Mutations in a minibinder against RecX

The target was regulatory protein RecX from Aureicoccus marinus, possibly a single domain of it.

Target sequence: MTFNRPTYTLEEALKKAENYCAYQERCHQEVRQKLIEMRMIPEAIDHILGHLIAEGYLNEGRFTEQFVLGKFRHKGWGKNRLRQELKQRDISGLAIDRALREIDLEEYQATFHQWVEKLWRQSTGKPQANRLQKLKDGLRYRGWEPEWIYEALGDKMKS

Starting minibinder sequence: QPPMSRKEFRRRLAEIRDNHRRAWLDYVANSSPDDDDDDAGEEEIHRQYRASVRQLIEEAEARNQ

A model of the two together, with the target as the first chain:
């Protein structure tokens, strides 16, 4: 049982939550955390979340699509990292699978190879063993497929 | 001016979201993984979106007073 008092009426919290979702696509966990910080009790939080979903202010599919697009194309995250991060945000497996399916396979492969080259260039001038380790760690950190990583390492060993 | 209905607000917000999505897709299509300043351009697109949403909220508040 929490000893915190609510600082907002239900109507005030609804309006603030609507604006919070309007300013940026949000996941359910993020909105729940915001309402906890506003000291709303669990029953009010569930009511507000239900309202936001019903009115279209909060949408799991929209959030997931924007997250995937942003992280894949700009941060070079592979599907393993994207899936892990979305699971941590309590995104359903169905929404995750749908969003990841939208990534074109040829684009996915091309993005991987672009990141291989970027990371390899960043270690220019270092001993080959160090360069290979940095490439491996960078690609693993971004969640690319292990078999692709090992193939890329092998290719760099040959050059 | 008549008050802004919930339906009008959501419609206008959906338009702002659609515009943001198109700007985002254009930015991503013209970006390179090698660009070190990608975060600045991405943030500007999000800033423009937030400004449009702020204007909508302020208009709704003014009309509903």
């Amino acid at each position: 049982m929490t000893f915190n008092r609510p600082t907002y009426t239900l109507e005030e919290a609804l309006k603030k939550a609507e604006n919070y979702c309007a300013y940026q696509e949000r996941c359910h966990q993020e909105v729940r955390q915001k309402l906890i910080e506003m000291r709303m009790i669990p029953e009010a939080i569930d009511h507000i979340l239900g309202h936001l979903i019903a009115e279209g202010y909060l949408n799991e599919g929209r959030f997931t699509e924007q997250f995937v697009l942003g992280k894949f194309r700009h941060k070079g995250w592979g599907k393993n990292r994207l899936r892990q991060e979305l699971k941590q945000r309590d995104i359903s497996g169905l929404a995750i699978d749908r969003a990841l399916r939208e990534i074109d396979l040829e684009e996915y492969q091309a993005t991987f190879h672009q990141w291989v080259e970027k990371l390899w260039r960043q270690s220019t001038g270092k001993p080959q063993a160090n360069r290979l380790q940095k490439l491996k760690d960078g690609l693993r950190y971004r969640g690319w497929e292990p078999e692709w990583i090992y193939e890329a390492l092998g290719d760099k060993m040959k050059s | 001016q008549p008050p802004m209905s919930r339906k009008e607000f959501r419609r206008r917000l959906a338009e702002i979201r659609d515009n943001h999505r198109r700007a985002w897709l254009d930015y991503v299509a013209n970006s390179s993984p090698d660009d070190d300043d990608d975060d600045a351009g991405e943030e500007e697109i999000h800033r423009q979106y937030r400004a449009s949403v702020r204007q909508l909220i302020e208009e709704a508040e003014a009309r509903n007073q």

However plausible they may seem, all the structures and binding effects described here were predicted, not measured.

The first round made the mutation Arg50Trp in the binder's second helix, and it was predicted to be strongly deleterious. Arg50 had rested against the target's Tyr23, whereas the tryptophan variant could not be placed on the target with confidence. A flexible arginine can lie along an aromatic ring, and a bulky, rigid indole may not have fitted the same space. The starting design remained the current lead.

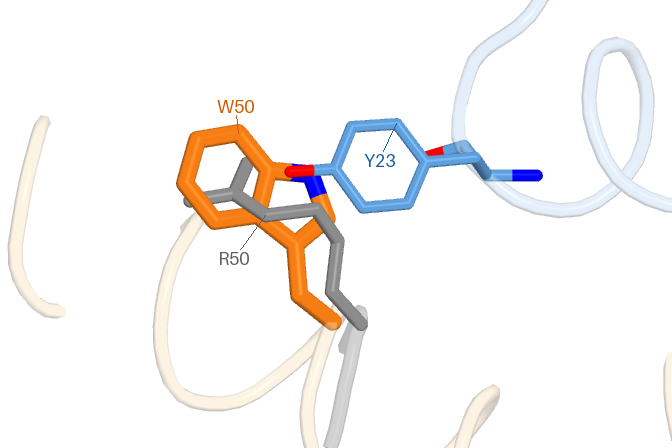
Arg50Trp beside target Tyr23, with the old side chain in gray, the new one in orange and target residues in blue. The close-ups each come from a single predicted structure, whose polar contacts are dashed; some don't hold up in repeat predictions, and the text doesn't count them.

Val28Leu, in the first helix, gave a predicted gain and became the current lead. Valine had touched the target's Arg73 and His74, and leucine kept only Arg73, while the binder's Arg54 settled against target Tyr23. These contacts did not clearly explain the gain, though leucine's longer reach and greater preference for helices may have helped.

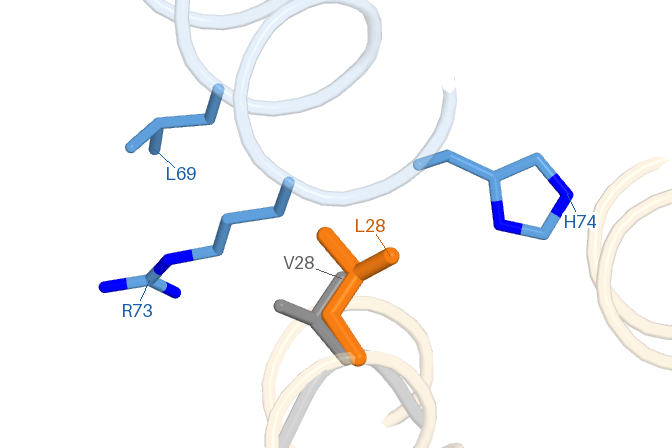
Val28Leu with target Leu69, Arg73 and His74.

With Arg6Leu, near the start of the first helix, predicted affinity decreased sharply, and the mutation was dropped. Arg6 had formed a salt bridge with the target's Glu18 and a hydrogen bond to its His51. Leucine can do neither, and the variant had no reliable bound arrangement, which suggested that this polar pairing anchored the end of the helix.

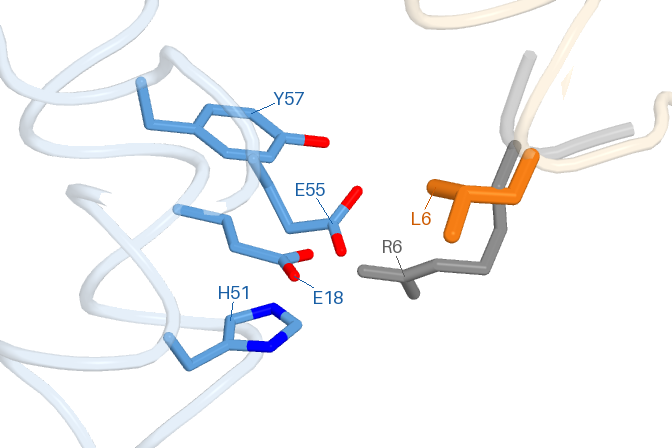
Arg6Leu with target Glu18, His51, Glu55 and Tyr57.

Pro33Ile/Ile45Leu was predicted to be beneficial, and both mutations entered the current lead. In the loop between the binder's helices, Pro33 had only grazed target Gln114. Ile33 lay against Gln114, Trp115 and Lys118, and its backbone hydrogen-bonded to Lys118. Position 45, in the second helix, made no lasting target contact with either residue, and the binder's Arg17 lost its hydrogen bonds to the backbone of target Gly56 and Tyr57. Better nonpolar packing in the loop was a plausible cause, but neither mutation was tested alone.

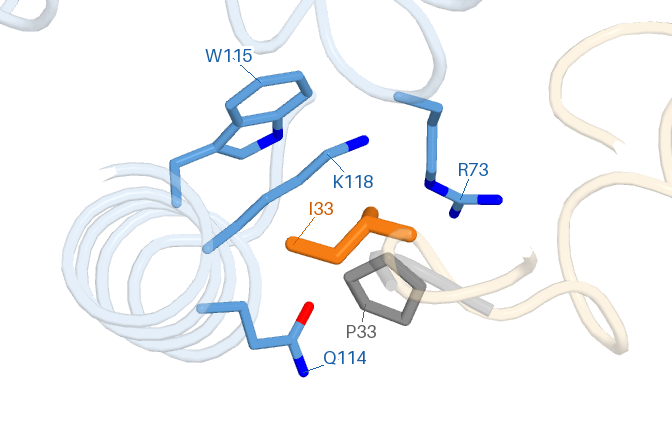
Pro33Ile with target Arg73, Gln114, Trp115 and Lys118.

Phe9Tyr/Arg17Ser, both in the first helix, left the binder less likely to bind, by the model, and was set aside. Tyr9 met the target's Tyr57 as phenylalanine had, but the binder's Arg10 and Leu13 came away from that ring. Arg17 had paired with target Glu25 and leaned on target Arg62 despite their shared charge, while the short serine held no steady contact. Either mutation could have loosened this part of the helix.

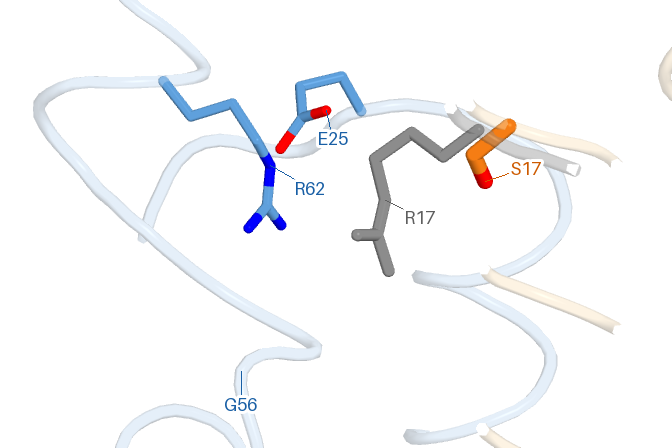
Arg17Ser with target Glu25, Gly56 and Arg62.

Val53Lys, in the second helix, brought a large predicted loss and was not kept. Valine had nestled against the target's Ala22 and Tyr23, and with lysine the model found no convincing complex. A long, charged side chain was probably a poor match for this close nonpolar contact, where it would have to give up water with no acidic partner to compensate.

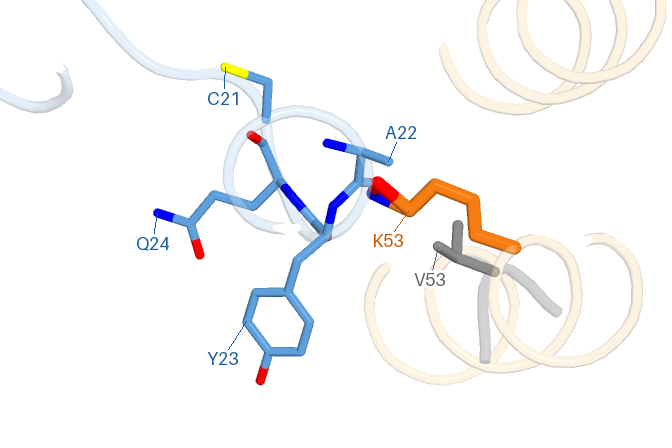
Val53Lys with target Cys21, Ala22, Tyr23 and Gln24.

Predicted affinity increased with the loop mutation Asp36Ala, which joined the current lead. Aspartate had made no stable contact with the target. Alanine sat against the target's Trp115 and hydrogen-bonded to Lys75 through its backbone, although binder Ile33 and Glu42 lost their hydrogen bonds to target Lys118 and His74, respectively. Swapping a carboxylate for a methyl group may have let this very acidic stretch approach the tryptophan ring.

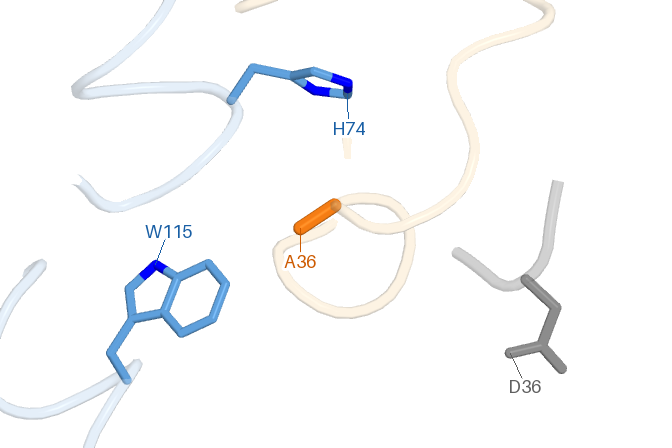
Asp36Ala with target His74 and Trp115, the old binder superimposed on the new pose.

Ser31Leu/Ala62Arg made the binder more likely to bind, by the model, and the pair was carried forward. Ser31, in the loop, had not engaged the target, but leucine reached the target's His74. Binder position 62, late in the second helix, had no steady contact before or after. The binder's Tyr27 gained a hydrogen bond to His74, and the backbones of Ile33 and Asp34 bonded to target Lys118. In exchange, binder Arg17 lost its salt bridge to Glu25, and Ala36 its bond to Lys75. Covering the histidine may have steadied the loop, though the two mutations' contributions were not separated.

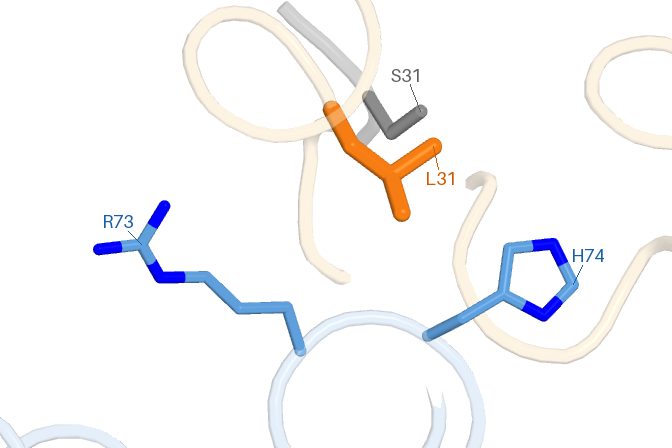
Ser31Leu with target Arg73 and His74.

Arg21Phe, in the first helix, was predicted to be neutral, so the current lead stood. Arginine's salt bridge with the target's Glu65 gave way to packing of the phenyl ring against target Gln66. The salt bridge therefore appeared replaceable, at least when another contact took its place.

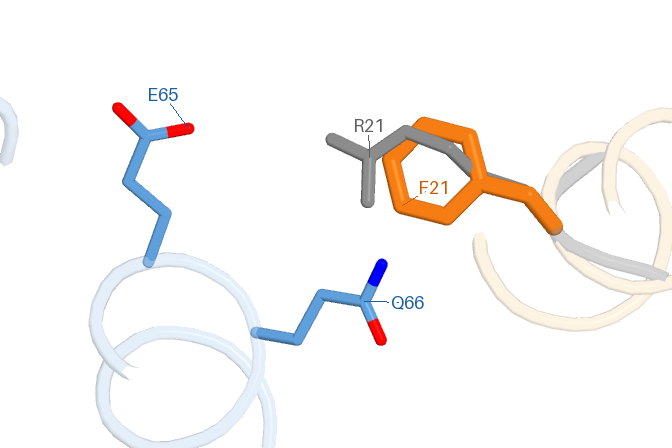
Arg21Phe with target Glu65 and Gln66.

Leu31Val left predicted affinity about the same and was not adopted. Valine touched the target's His74 as leucine had. Around it, binder Tyr27 let go of His74 and Asp34 lost its backbone bond to Lys118, while binder Arg17, Ala36 and Glu42 regained polar contacts with target Glu25, Lys75 and His74, respectively. Either aliphatic side chain seemed adequate here, with the other changes roughly cancelling.

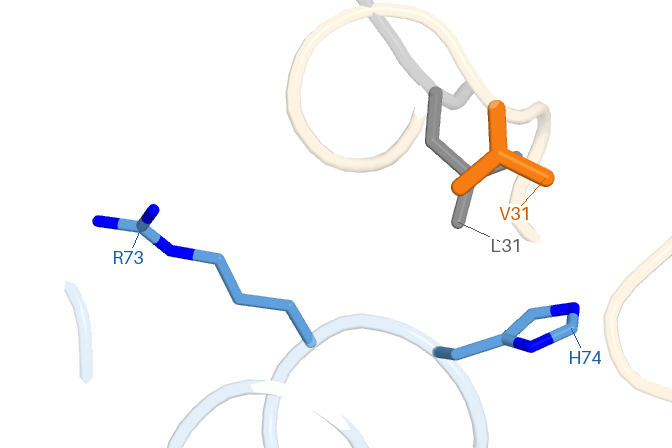
Leu31Val with target Arg73 and His74.

Arg21Lys/Ile33Leu produced a predicted loss, and the current lead was retained. Although still positive, Lys21 did not sustain arginine's salt bridge with target Glu65. Leu33 kept its contacts with the target's Gln114 and Lys118 but no longer reached Trp115. The binder's Asp34 also lost its backbone bond to Lys118, while Arg17 recovered target Glu25. Poorer packing on the tryptophan, a salt bridge lost without a replacement at position 21, or both could have been responsible.

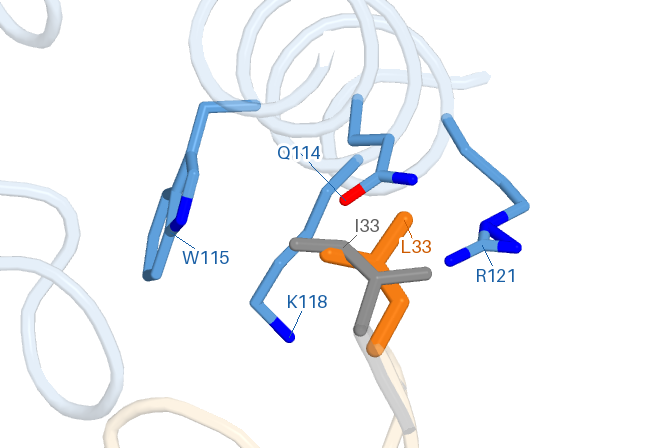
Ile33Leu with target Gln114, Trp115, Lys118 and Arg121.

For Arg17Asp/Ile33Glu, the model predicted a steep decrease in affinity, and neither mutation was kept. Arg17 had sat near the like-charged target Arg62, and Ile33 against the target's Gln114, Trp115 and Lys118. The variant gave no trustworthy pose, so the cause could only be inferred. Asp17 might have been repelled by target Glu25 despite the nearby arginine, and Glu33 would have put a charge where nonpolar packing had been.

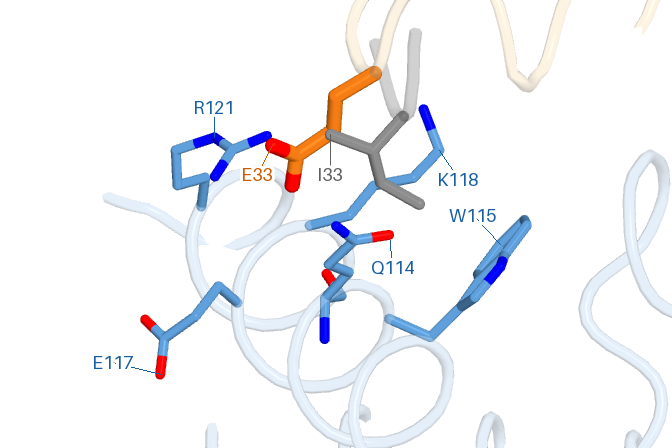
Ile33Glu with target Gln114, Trp115, Glu117, Lys118 and Arg121, the variant superimposed on the earlier design's pose.

Leu28Lys/Ala36Arg was much less likely to bind, by the model, and was discarded. Leu28 had lain against the target's Leu69 and Arg73. Lysine kept Arg73, left Leu69, and touched and hydrogen-bonded to His74. Arg36 kept alanine's contact with target Trp115 and also lay along Arg73, bonding to its backbone. The binder's Tyr27 lost its hold on His74, and Asp34 its bond to Lys118, although binder Arg17 and Glu42 regained polar contacts. Adding positive charge beside the target's Arg73, Lys75 and Lys118 may have cost more than the new contacts returned.

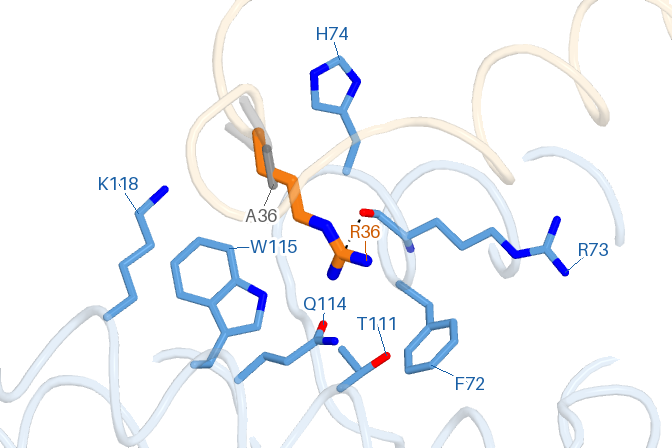
Ala36Arg with target Phe72, Arg73, His74, Gln114, Trp115 and Lys118.

Glu42Asp, in the second helix, made no appreciable difference to predicted affinity, and glutamate stayed. Glu42 had rested on the target's His74, and the shorter aspartate hydrogen-bonded to it instead. Binder Tyr27 and Asp37 lost their bonds to His74, and Asp34 its bond to Lys118. Meanwhile binder Leu28 gained a backbone bond to target Arg73, and Arg17 engaged target Glu25 and Arg62. The site appeared to accept either acid.

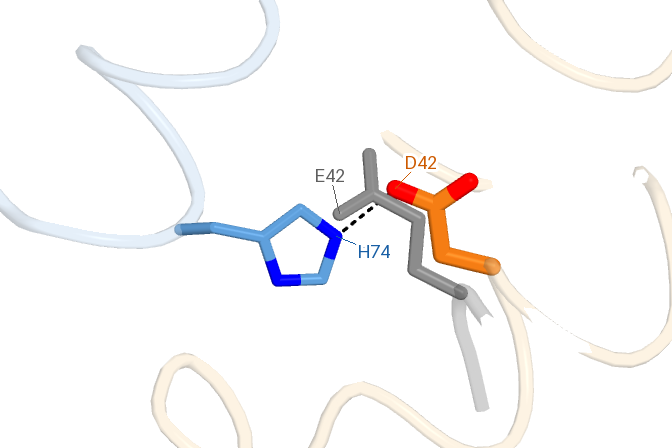
Glu42Asp with target His74.

Leu28Val/Val53Ile was predicted to be deleterious and did not replace the current lead. Back at valine, position 28 touched the target's Arg73 but fell short of Leu69. Ile53 met target Ala22 and Tyr23 just as valine had. Binder Asp34 again lost its bond to Lys118, and Arg17 regained Glu25. The result agreed with the earlier predicted advantage of leucine at 28, so it could not show whether the larger isoleucine also carried a cost.

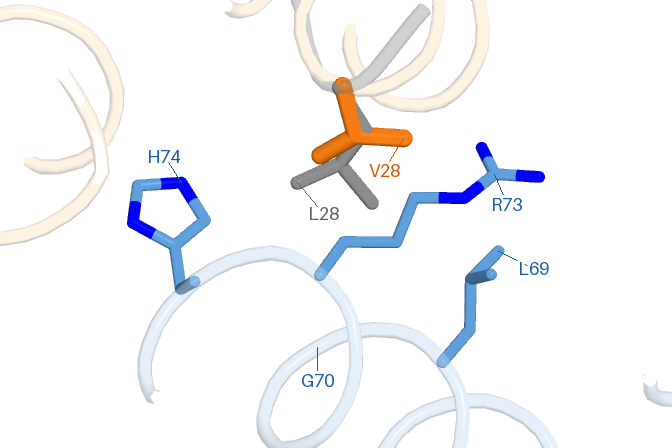
Leu28Val with target Leu69, Gly70, Arg73 and His74.

Predicted affinity decreased with Asp34Gln/Val53Met, and the pair was left behind. In the loop, Asp34 had formed a salt bridge with the target's Arg121 and a backbone hydrogen bond to Lys118, while the uncharged glutamine only brushed Lys118. Met53 preserved valine's contacts with target Ala22 and Tyr23, and binder Arg17 came to rest on target Arg62. The missing charge pair offered one explanation, but a poorer fit of the longer methionine could not be excluded.

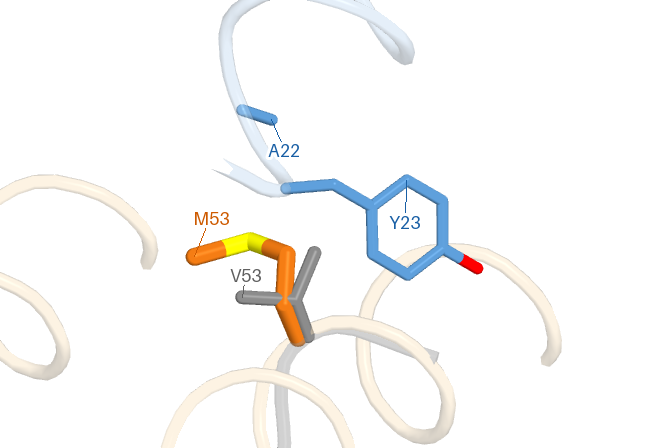
Val53Met with target Ala22 and Tyr23.

Arg17His/Leu25Lys, both in the first helix, yielded neither a clear predicted gain nor a loss, and the current lead was unchanged. His17 replaced the like-charge encounter with target Arg62 by a hydrogen bond and packing. Leu25 had only skimmed the target's Leu69, whereas lysine lay against it and formed a salt bridge with Glu65. Binder Leu13, His20 and Arg21 added contacts with target Gly56, Gln66 and Glu65, respectively. However, binder Arg6 lost Glu18 and His51, and Arg10 left Tyr57, so gains in the middle of the helix may have been offset at its start.

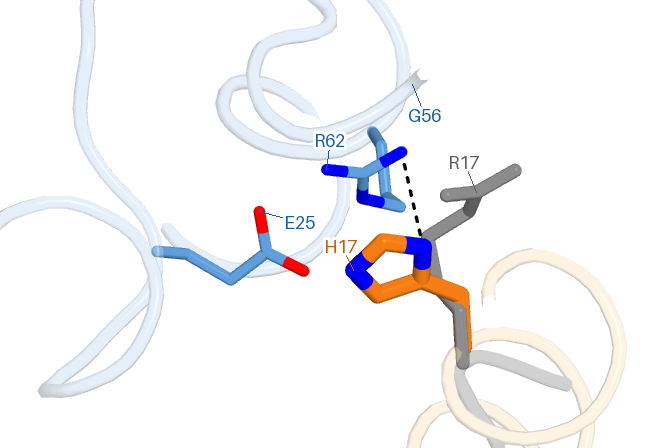
Arg17His with target Glu25, Gly56 and Arg62, the old binder superimposed on the new pose.

The best design overall was thus the one reached in round eight, carrying Val28Leu/Ser31Leu/Pro33Ile/Asp36Ala/Ile45Leu/Ala62Arg. It was far more likely to bind than the starting design, by the model, and its interface was predicted with confidence.

Final minibinder sequence: QPPMSRKEFRRRLAEIRDNHRRAWLDYLANLSIDDADDDAGEEELHRQYRASVRQLIEEAERRNQ

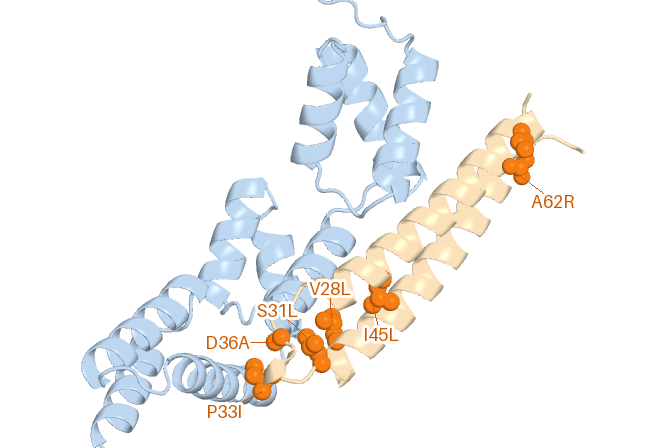
The whole final complex, with the target in pale blue, the binder in pale orange and side chains that differ from the start as orange spheres.

Along the binder's first helix, the predictions favored arginine at 6 for the target's Glu18 and His51, and leucine at 28 for its Leu69 and Arg73. Binder Phe9, Arg10 and Leu13 gathered around target Tyr57, and Trp24 covered target Gln66, Leu69 and Gly70, though none of these was varied alone. Position 21 tolerated arginine or phenylalanine. In the second helix, the predictions favored arginine at 50 and compact valine at 53 against the target's Ala22 and Tyr23 patch, flanked by the untested binder Tyr49, Arg54 and Ile57.

In and near the loop, the favored designs combined nonpolar contacts with acidic partners for the target's basic residues. They had leucine or valine at 31 and either acid at 42 for target His74, with isoleucine at 33 and alanine at 36 for target Trp115. Binder Asp34 paired with target Arg121, Asp37 with Lys75 and Arg142, and Asp39 with Lys75.

The predictions argued most directly against leucine at binder position 6, tryptophan at 50, lysine at 53 and aspartate at 36. On the less certain evidence of paired mutations, they also discouraged positive charge at 28 and 36, acids at 17 and 33, and removing the negative charge at 34.